Designing a minibinder against RlpA

The target was the endolytic peptidoglycan transglycosylase RlpA from Hyphomicrobiales.

Target sequence: MKKITRSITAAAAIAACSTILPSEGTAANGCGGASWYALNSKTASGERMNPSRMTAAHRSLKFGTQLKVTNSRNGKSVVVRVNDRGPFIRGRVLDLSKAAAQNIGMISSGTAKICYEVIG

Starting minibinder: LKYLDVEYIVFSNEELLEKIIKSVKGFKTELYVYNGEGGPVYYLIVKIDDKWVAIRIDEETYKKLQ

Predicted structure:
Amino acid sequence: MKKITRSITAAAAIAACSTILPSEGTAANGCGGASWYALNSKTASGERMNPSRMTAAHRSLKFGTQLKVTNSRNGKSVVVRVNDRGPFIRGRVLDLSKAAAQNIGMISSGTAKICYEVIG
Amino acid sequence: LKYLDVEYIVFSNEELLEKIIKSVKGFKTELYVYNGEGGPVYYLIVKIDDKWVAIRIDEETYKKLQ
């Protein structure tokens, strides 16, 4: 004669405990207005602004963060490094160096709608 | 943020800033300092027609305009 102690609970409990919530975002992304600047002054990181370098100002991202910035109008992209703070103006999310703005074709317009992706 | 519908124009040296300052005489202007992480950021805010324009300036220019 058999003794059957079936483990019904084991299968159900394991499936319910596997709630791996992907609460971690992959990369912080943002969209909004960008402008560019060419001041010859110390940035918030302590670096001197150099308009020929691929850099950007961001309100809160760590200095050294790398962003892929895409101009929504023309689809052009550039990689920049965050080394400054700002812009502190509503609707603006990045200020680009002159060189970065040249690479995505926004010099003459002065502003552009952009999206950025943190890549490093 | 304090200013709505602001367009942003950036200028890089004292010679360009002086030309801007002369050209905005007679317009409504305001100085704005944002005190945040990494230190203050300075703006000259100018009403041109029906729009507000924010010009990021350096501390030296801010002190001259006070």
């Amino acid at each position: 004669m058999k003794k059957i102690t079936r483990s019904i609970t084991a299968a159900a409990a394991i499936a319910a405990c596997s709630t791996i919530l992907p609460s971690e975002g992959t990369a912080a992304n943002g969209c909004g207005g960008a402008s560019w600047y060419a001041l010859n002054s110390k940035t918030a990181s302590g670096e001197r602004m150099n308009p020929s370098r691929m850099t950007a100002a961001h309100r809160s991202l760590k200095f050294g963060t790398q962003l892929k910035v895409t101009n929504s109008r023309n689809g052009k992209s550039v990689v920049v490094r965050v080394n400054d703070r700002g812009p502190f103006i509503r609707g603006r999310v990045l200020d680009l160096s002159k060189a970065a703005a040249q690479n995505i074709g926004m010099i003459s317009s002065g502003t552009a709608k952009i999206c950025y992706e943190v890549i490093g | 943020l304090k200013y709505l519908d602001v367009e942003y124009i950036v200028f890089s040296n004292e010679e360009l800033l002086e030309k801007i300052i002369k050209s905005v005489k007679g317009f409504k202007t305001e100085l704005y300092v944002y005190n945040g992480e990494g230190g203050p950021v300075y703006y000259l805010i100018v009403k041109i027609d029906d729009k507000w324009v924010a010009i990021r300036i350096d501390e030296e220019t801010y002190k001259k305009l006070q």

Every structure and binding outcome here was predicted by a model, and none was measured in the laboratory.

1. The first candidate, Y3Q/I57G, scored below the starting design, our initial baseline. Binder loop residues Tyr3 and Ile57 had only grazed target Arg90 and Leu39, respectively, yet the altered binder could not be placed with confidence. Such light contacts hardly explain the result, though glycine may have loosened the local backbone.

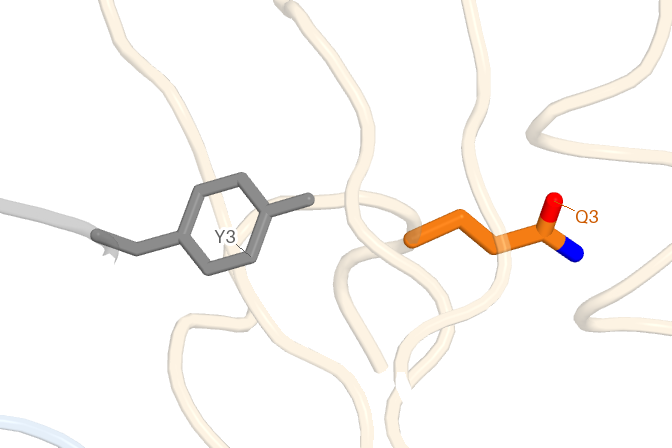
Y3Q, with the old side chain in gray and the new in orange; target residues, blue in other close-ups, are too distant to appear. In every panel, a dashed line is a polar contact in that particular model; only those that persist from model to model count as bonds in the text.

2. Y43M was predicted to be damaging. On the binder's third strand, Tyr43 had hydrogen-bonded to the backbone of target Phe88 and rested against Ile89. With methionine, no reliable pose emerged. Methionine is hydrophobic but has neither ring nor hydroxyl, so a greasy side chain alone was probably not enough here.

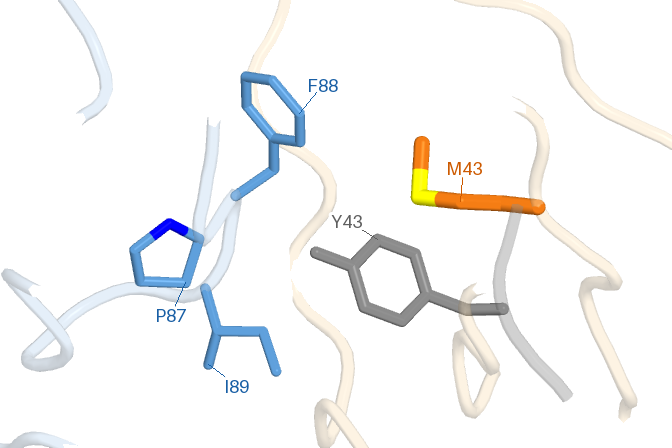
Y43M beside target Pro87, Phe88 and Ile89.

3. V41F/Y43W also gave a predicted loss. Binder Val41 had lain against target Phe88, next to the contacts of Tyr43, and enlarging both strand residues left the binding mode uncertain. Crowding is one plausible cause and loss of the tyrosine hydroxyl another, but the two substitutions could not be separated.

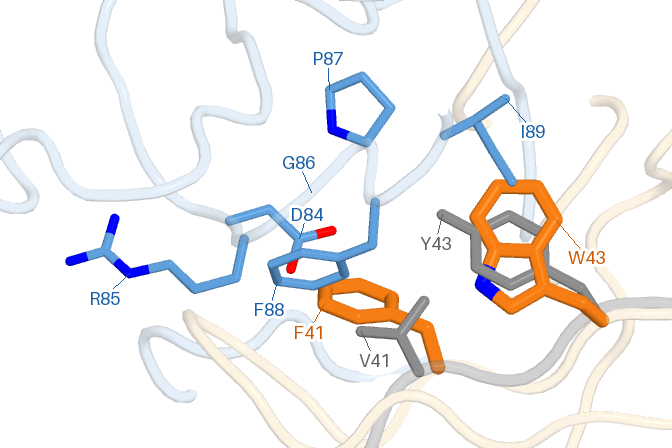
V41F/Y43W with the target stretch from Asp84 to Ile89.

4. R56D was expected to reduce affinity. Arg56, on the binder's fourth strand, had formed a salt bridge with target Asp84, hydrogen-bonded to the Arg85 backbone and leaned on Tyr37 and Leu39. Aspartate yielded no trustworthy complex, presumably because a short acid could not reach these partners and would repel Asp84.

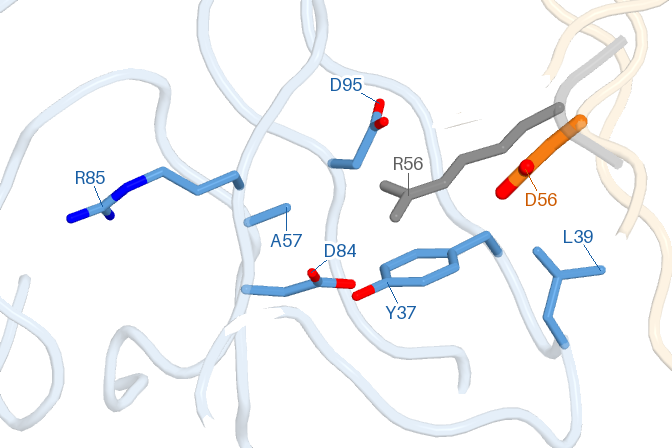
R56D among target Tyr37, Leu39, Asp84 and Arg85.

5. Next came V10I/G38Y, predicted to be harmful. Val10, on the binder's first strand, had packed against target Trp36, while loop residue Gly38 had skimmed target Ala44. The model could not settle on a placement for this candidate. Either larger side chain might have fitted poorly, or the loop might have needed glycine's flexibility.

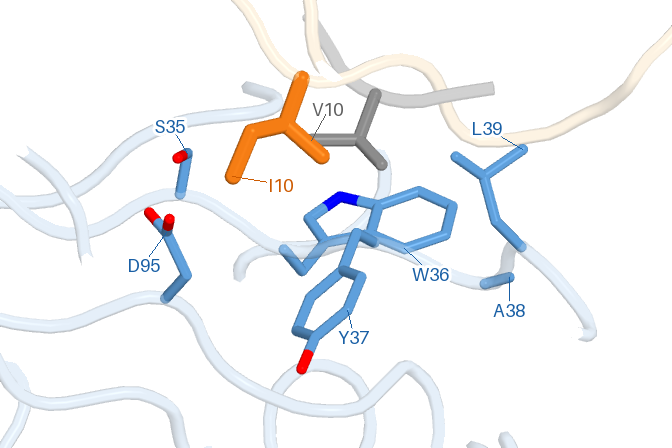
V10I near target Ser35, Trp36 and Tyr37.

6. L4F/E37R scored below the baseline. In the binder's loops, Leu4 had rested on target Arg90, and Glu37 had lightly touched target Arg85. No dependable pose remained afterward. Putting a positive charge near Arg85 could have caused repulsion, although the bulkier phenylalanine could also have been responsible.

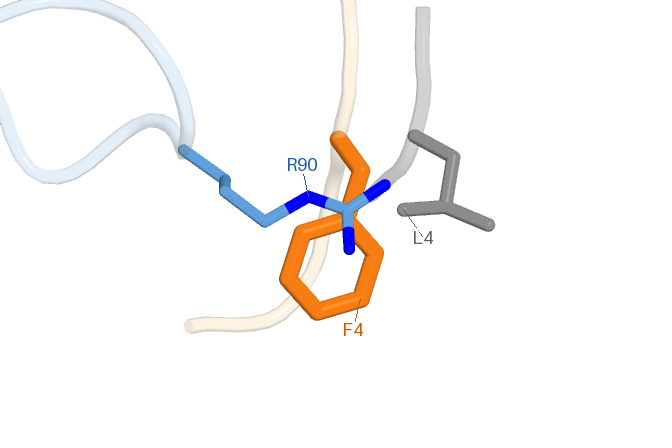
L4F next to target Arg90.

7. E37R/I57Y was likewise predicted to be damaging. Binder Glu37 and Ile57 had made only glancing contacts, with target Arg85 and Leu39, and the candidate's position on the target was unresolved. A second loss involving E37R fitted the idea of charge repulsion, but that substitution was never tested alone.

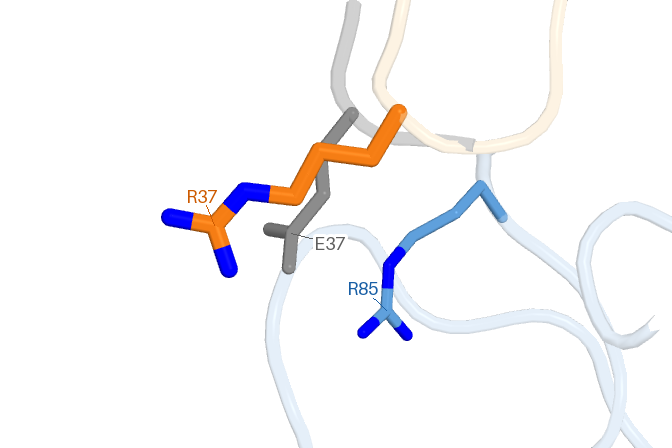
E37R next to target Arg85.

8. E7D/A54H was predicted to be tolerated, scoring about level with the baseline, and was not kept. Binder Glu7 had brushed target Arg92, whereas Asp7 found no lasting partner. On the fourth strand, His54 packed against target Ile89 as alanine had. The pose shifted and binder Val6 lost touch with Ile89, so the larger residue seemed to be accommodated without net benefit.

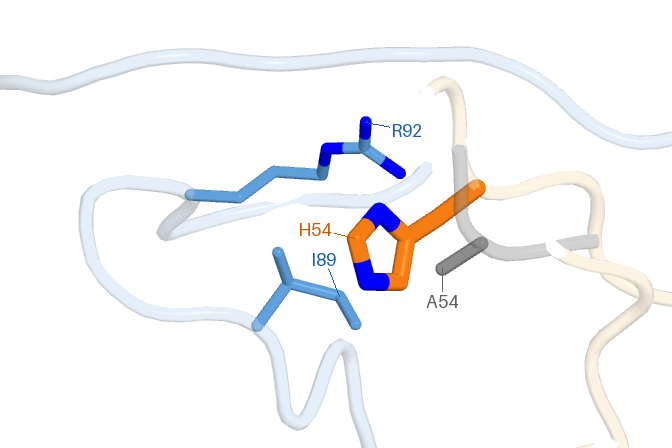
A54H with target Ile89 and Arg92.

9. A54T/R56E brought a predicted loss. Binder Ala54 had touched target Ile89, and Arg56 had paired with target Asp84; the new candidate had no convincing pose. Glutamate, like aspartate before it, reversed the charge facing Asp84. That made it the likelier culprit, though threonine may have contributed.

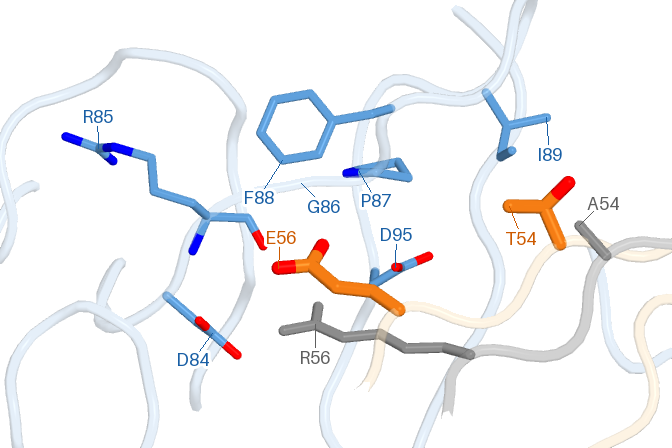
A54T/R56E with target Asp84, Arg85 and Ile89.

10. F11H/E14D scored above the starting design and became the baseline. Neither Phe11, in a binder loop, nor Glu14, on the first helix, had held a steady contact. His11 now grazed target Trp36, Tyr37 and Ala38, and Asp14 just reached Asn40. Meanwhile, binder Tyr8 gained packing against target Pro87, Ile89 and Arg92. The benefit may therefore have come from better seating of the first strand, with neither substitution individually credited.

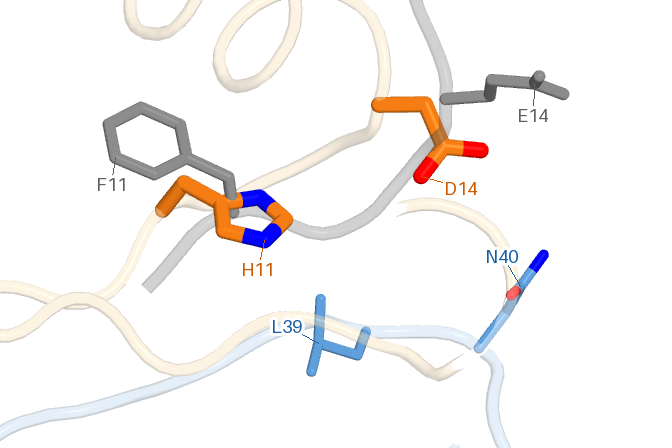
F11H/E14D near target Leu39 and Asn40.

11. Y3E was predicted to be harmless but offered no clear gain, so the baseline stood. By now, binder Tyr3 hydrogen-bonded to target Arg59 and packed against Arg59, Phe88 and Arg90. Glutamate kept contact with both arginines and formed a salt bridge to Arg59, but gave up Phe88. Binder Ser12 and Arg56 also picked up target Leu39. The new interactions apparently balanced the loss of the ring.

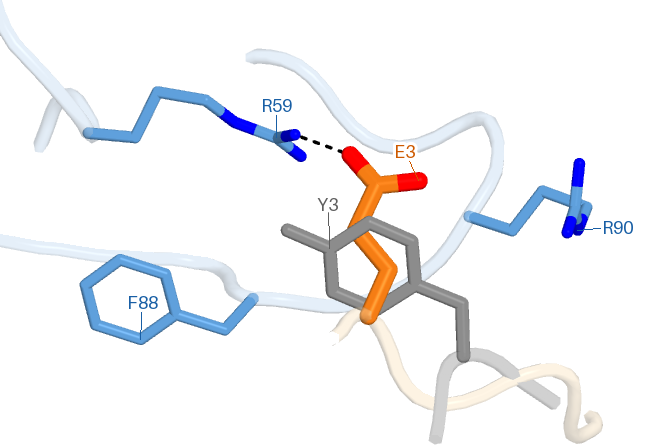
Y3E among target Arg59, Phe88 and Arg90.

12. N13D/Y34F was expected to enhance affinity, and both substitutions were carried forward. Binder loop residue Asn13 had lacked a stable partner, while Asp13 lightly touched target Ala38. On the second strand, Phe34 lay against target Phe88 as tyrosine had, suggesting that this contact needed no hydroxyl. The pose moved: binder Glu37 met target Phe63 and binder Tyr43 packed against Phe88, while binder Tyr8 left target Pro87. Either substitution could have driven this rearrangement.

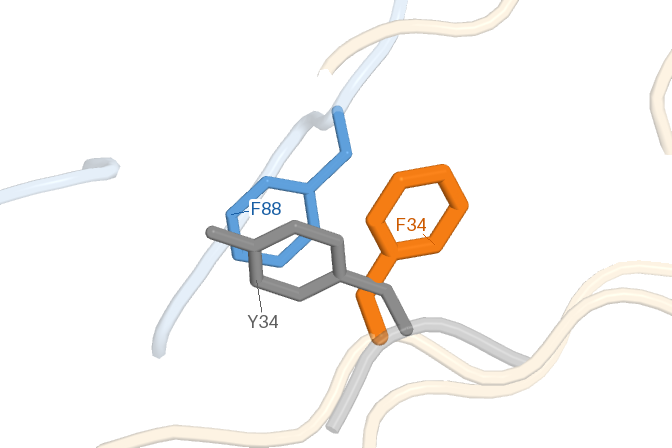
Y34F beside target Phe88.

13. R56K scored far below the baseline. Binder Arg56 had still engaged target Tyr37, Leu39, Asp84 and the Arg85 backbone, and with lysine the model lost confidence in the pose. Because lysine kept the positive charge, charge alone was evidently insufficient. Arginine's longer reach and flat guanidinium group, which can donate hydrogen bonds in several directions, probably explained why neither lysine nor the acids could replace it.

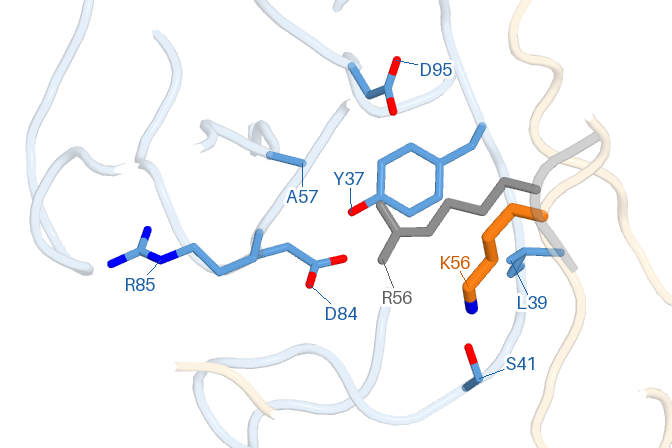
R56K surrounded by target Tyr37, Leu39, Asp84 and Arg85.

14. G36T produced a predicted gain and joined the baseline. Gly36, in a binder loop, had made no persistent contact, whereas threonine nestled against target Arg85 and Phe88. Binder Ser12 also gained contact with target Leu39. This lone substitution plausibly helped by filling unused space beside Phe88, and perhaps by stiffening the loop.

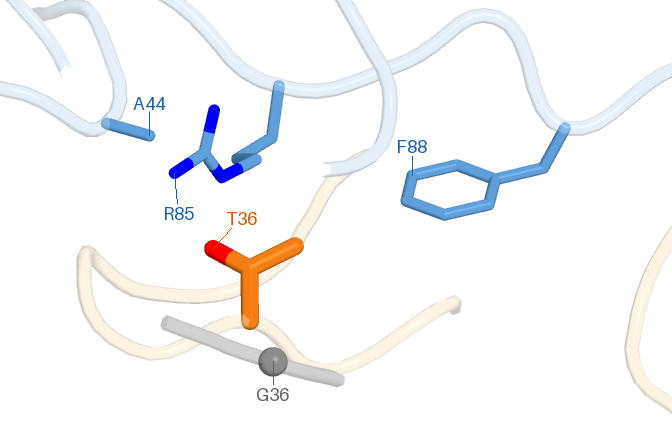
G36T with target Ala44, Arg85 and Phe88.

15. I9Y/S23N was predicted to be advantageous and was adopted. On the binder's first strand, Ile9 had packed against target Ile89 and Arg92. Tyrosine kept those partners, extended to Ser35, Pro87 and Asp95, and hydrogen-bonded to Asp95. A ring tipped with a hydroxyl seemed well suited to this partly hydrophobic, partly polar patch. Elsewhere, binder His11 gained target Gly110, and binder Ser12 lost Leu39. Helix position 23 had no steady target contact before or after, making Tyr9 the likelier contributor without proving it.

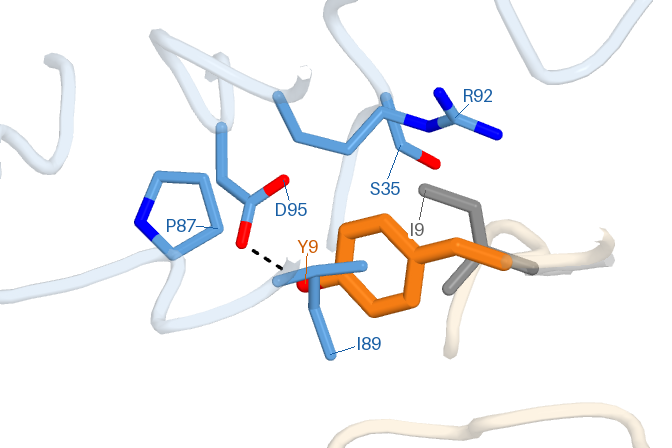
I9Y among target Ser35, Pro87, Ile89, Arg92 and Asp95.

16. Y9I/T29S was expected to reduce affinity and was not retained. Binder Ile9 held on to target Ile89 and Arg92 but lost Ser35, Pro87 and Asp95. On the second strand, Ser29 lacked the faint contacts of Thr29 with target Lys2 and Ile4. Binder Tyr3 traded its hydrogen bond to target Arg90 for packing against Arg59, and binder Ser12 regained Leu39. With Asn23 still present, the result supported a role for Tyr9, although T29S clouded the comparison.

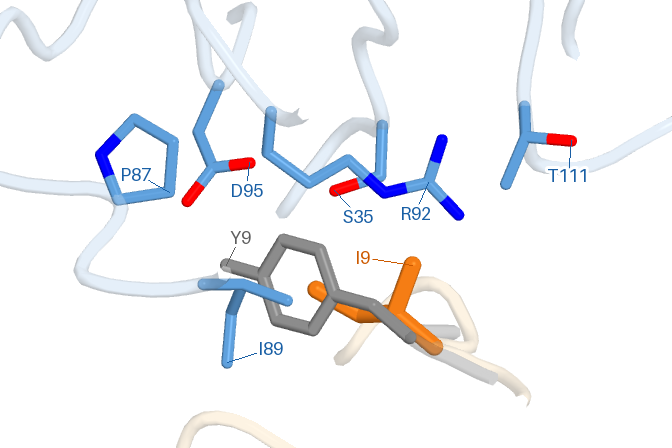
Y9I with target Ser35, Pro87, Ile89, Arg92 and Asp95.

The best design overall was candidate 15, carrying I9Y/F11H/N13D/E14D/S23N/Y34F/G36T. It scored far above the start, and its interface was predicted with confidence.

Final sequence: LKYLDVEYYVHSDDELLEKIIKNVKGFKTELYVFNTEGGPVYYLIVKIDDKWVAIRIDEETYKKLQ

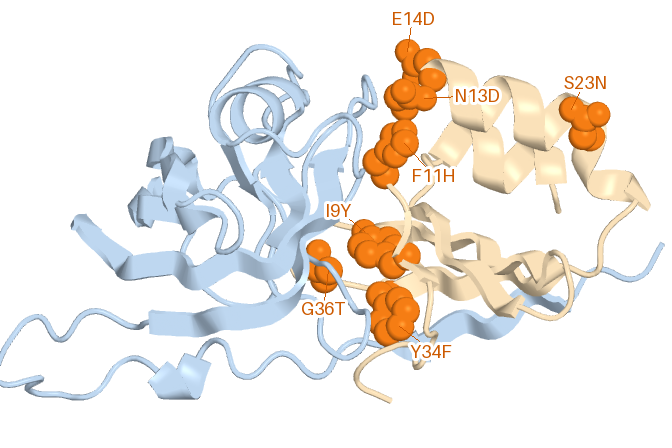
The final complex, with the target in pale blue, the binder in pale orange and side chains that differ from the start as orange spheres.

So what did this target want from a binder? Most clearly, the predictions favored arginine at binder position 56, facing target Asp84 and the Arg85 backbone, and tyrosine at 43, bonding to the Phe88 backbone. They also appeared to favor a tyrosine reaching target Asp95, a role held by Tyr8 at the start and Tyr9 at the end. Around target Phe88, the preferred design combined aromatic Tyr3 and Phe34 with compact Thr36 and Val41, while binder Glu37 paired with target Arg85.

Backbone hydrogen bonds carried part of the modelled interface too. Binder Leu4 bonded to target Phe88 and Arg90, and binder Ser12 to target Trp36 and Ala38. Binder Leu31, Val33 and Asn35 paired along target Ile4 to Ala10, although no substitution probed those positions.

The predictions argued against replacing Arg56, even with lysine, or giving up Tyr43. More tentatively, since the evidence came from paired substitutions, they disfavored a positive charge at 37 and extra bulk at 4, 10, 38 or 41. What they favored was keeping the arginine and tyrosine anchors while adding close-fitting contacts around target Phe88 and Ile89.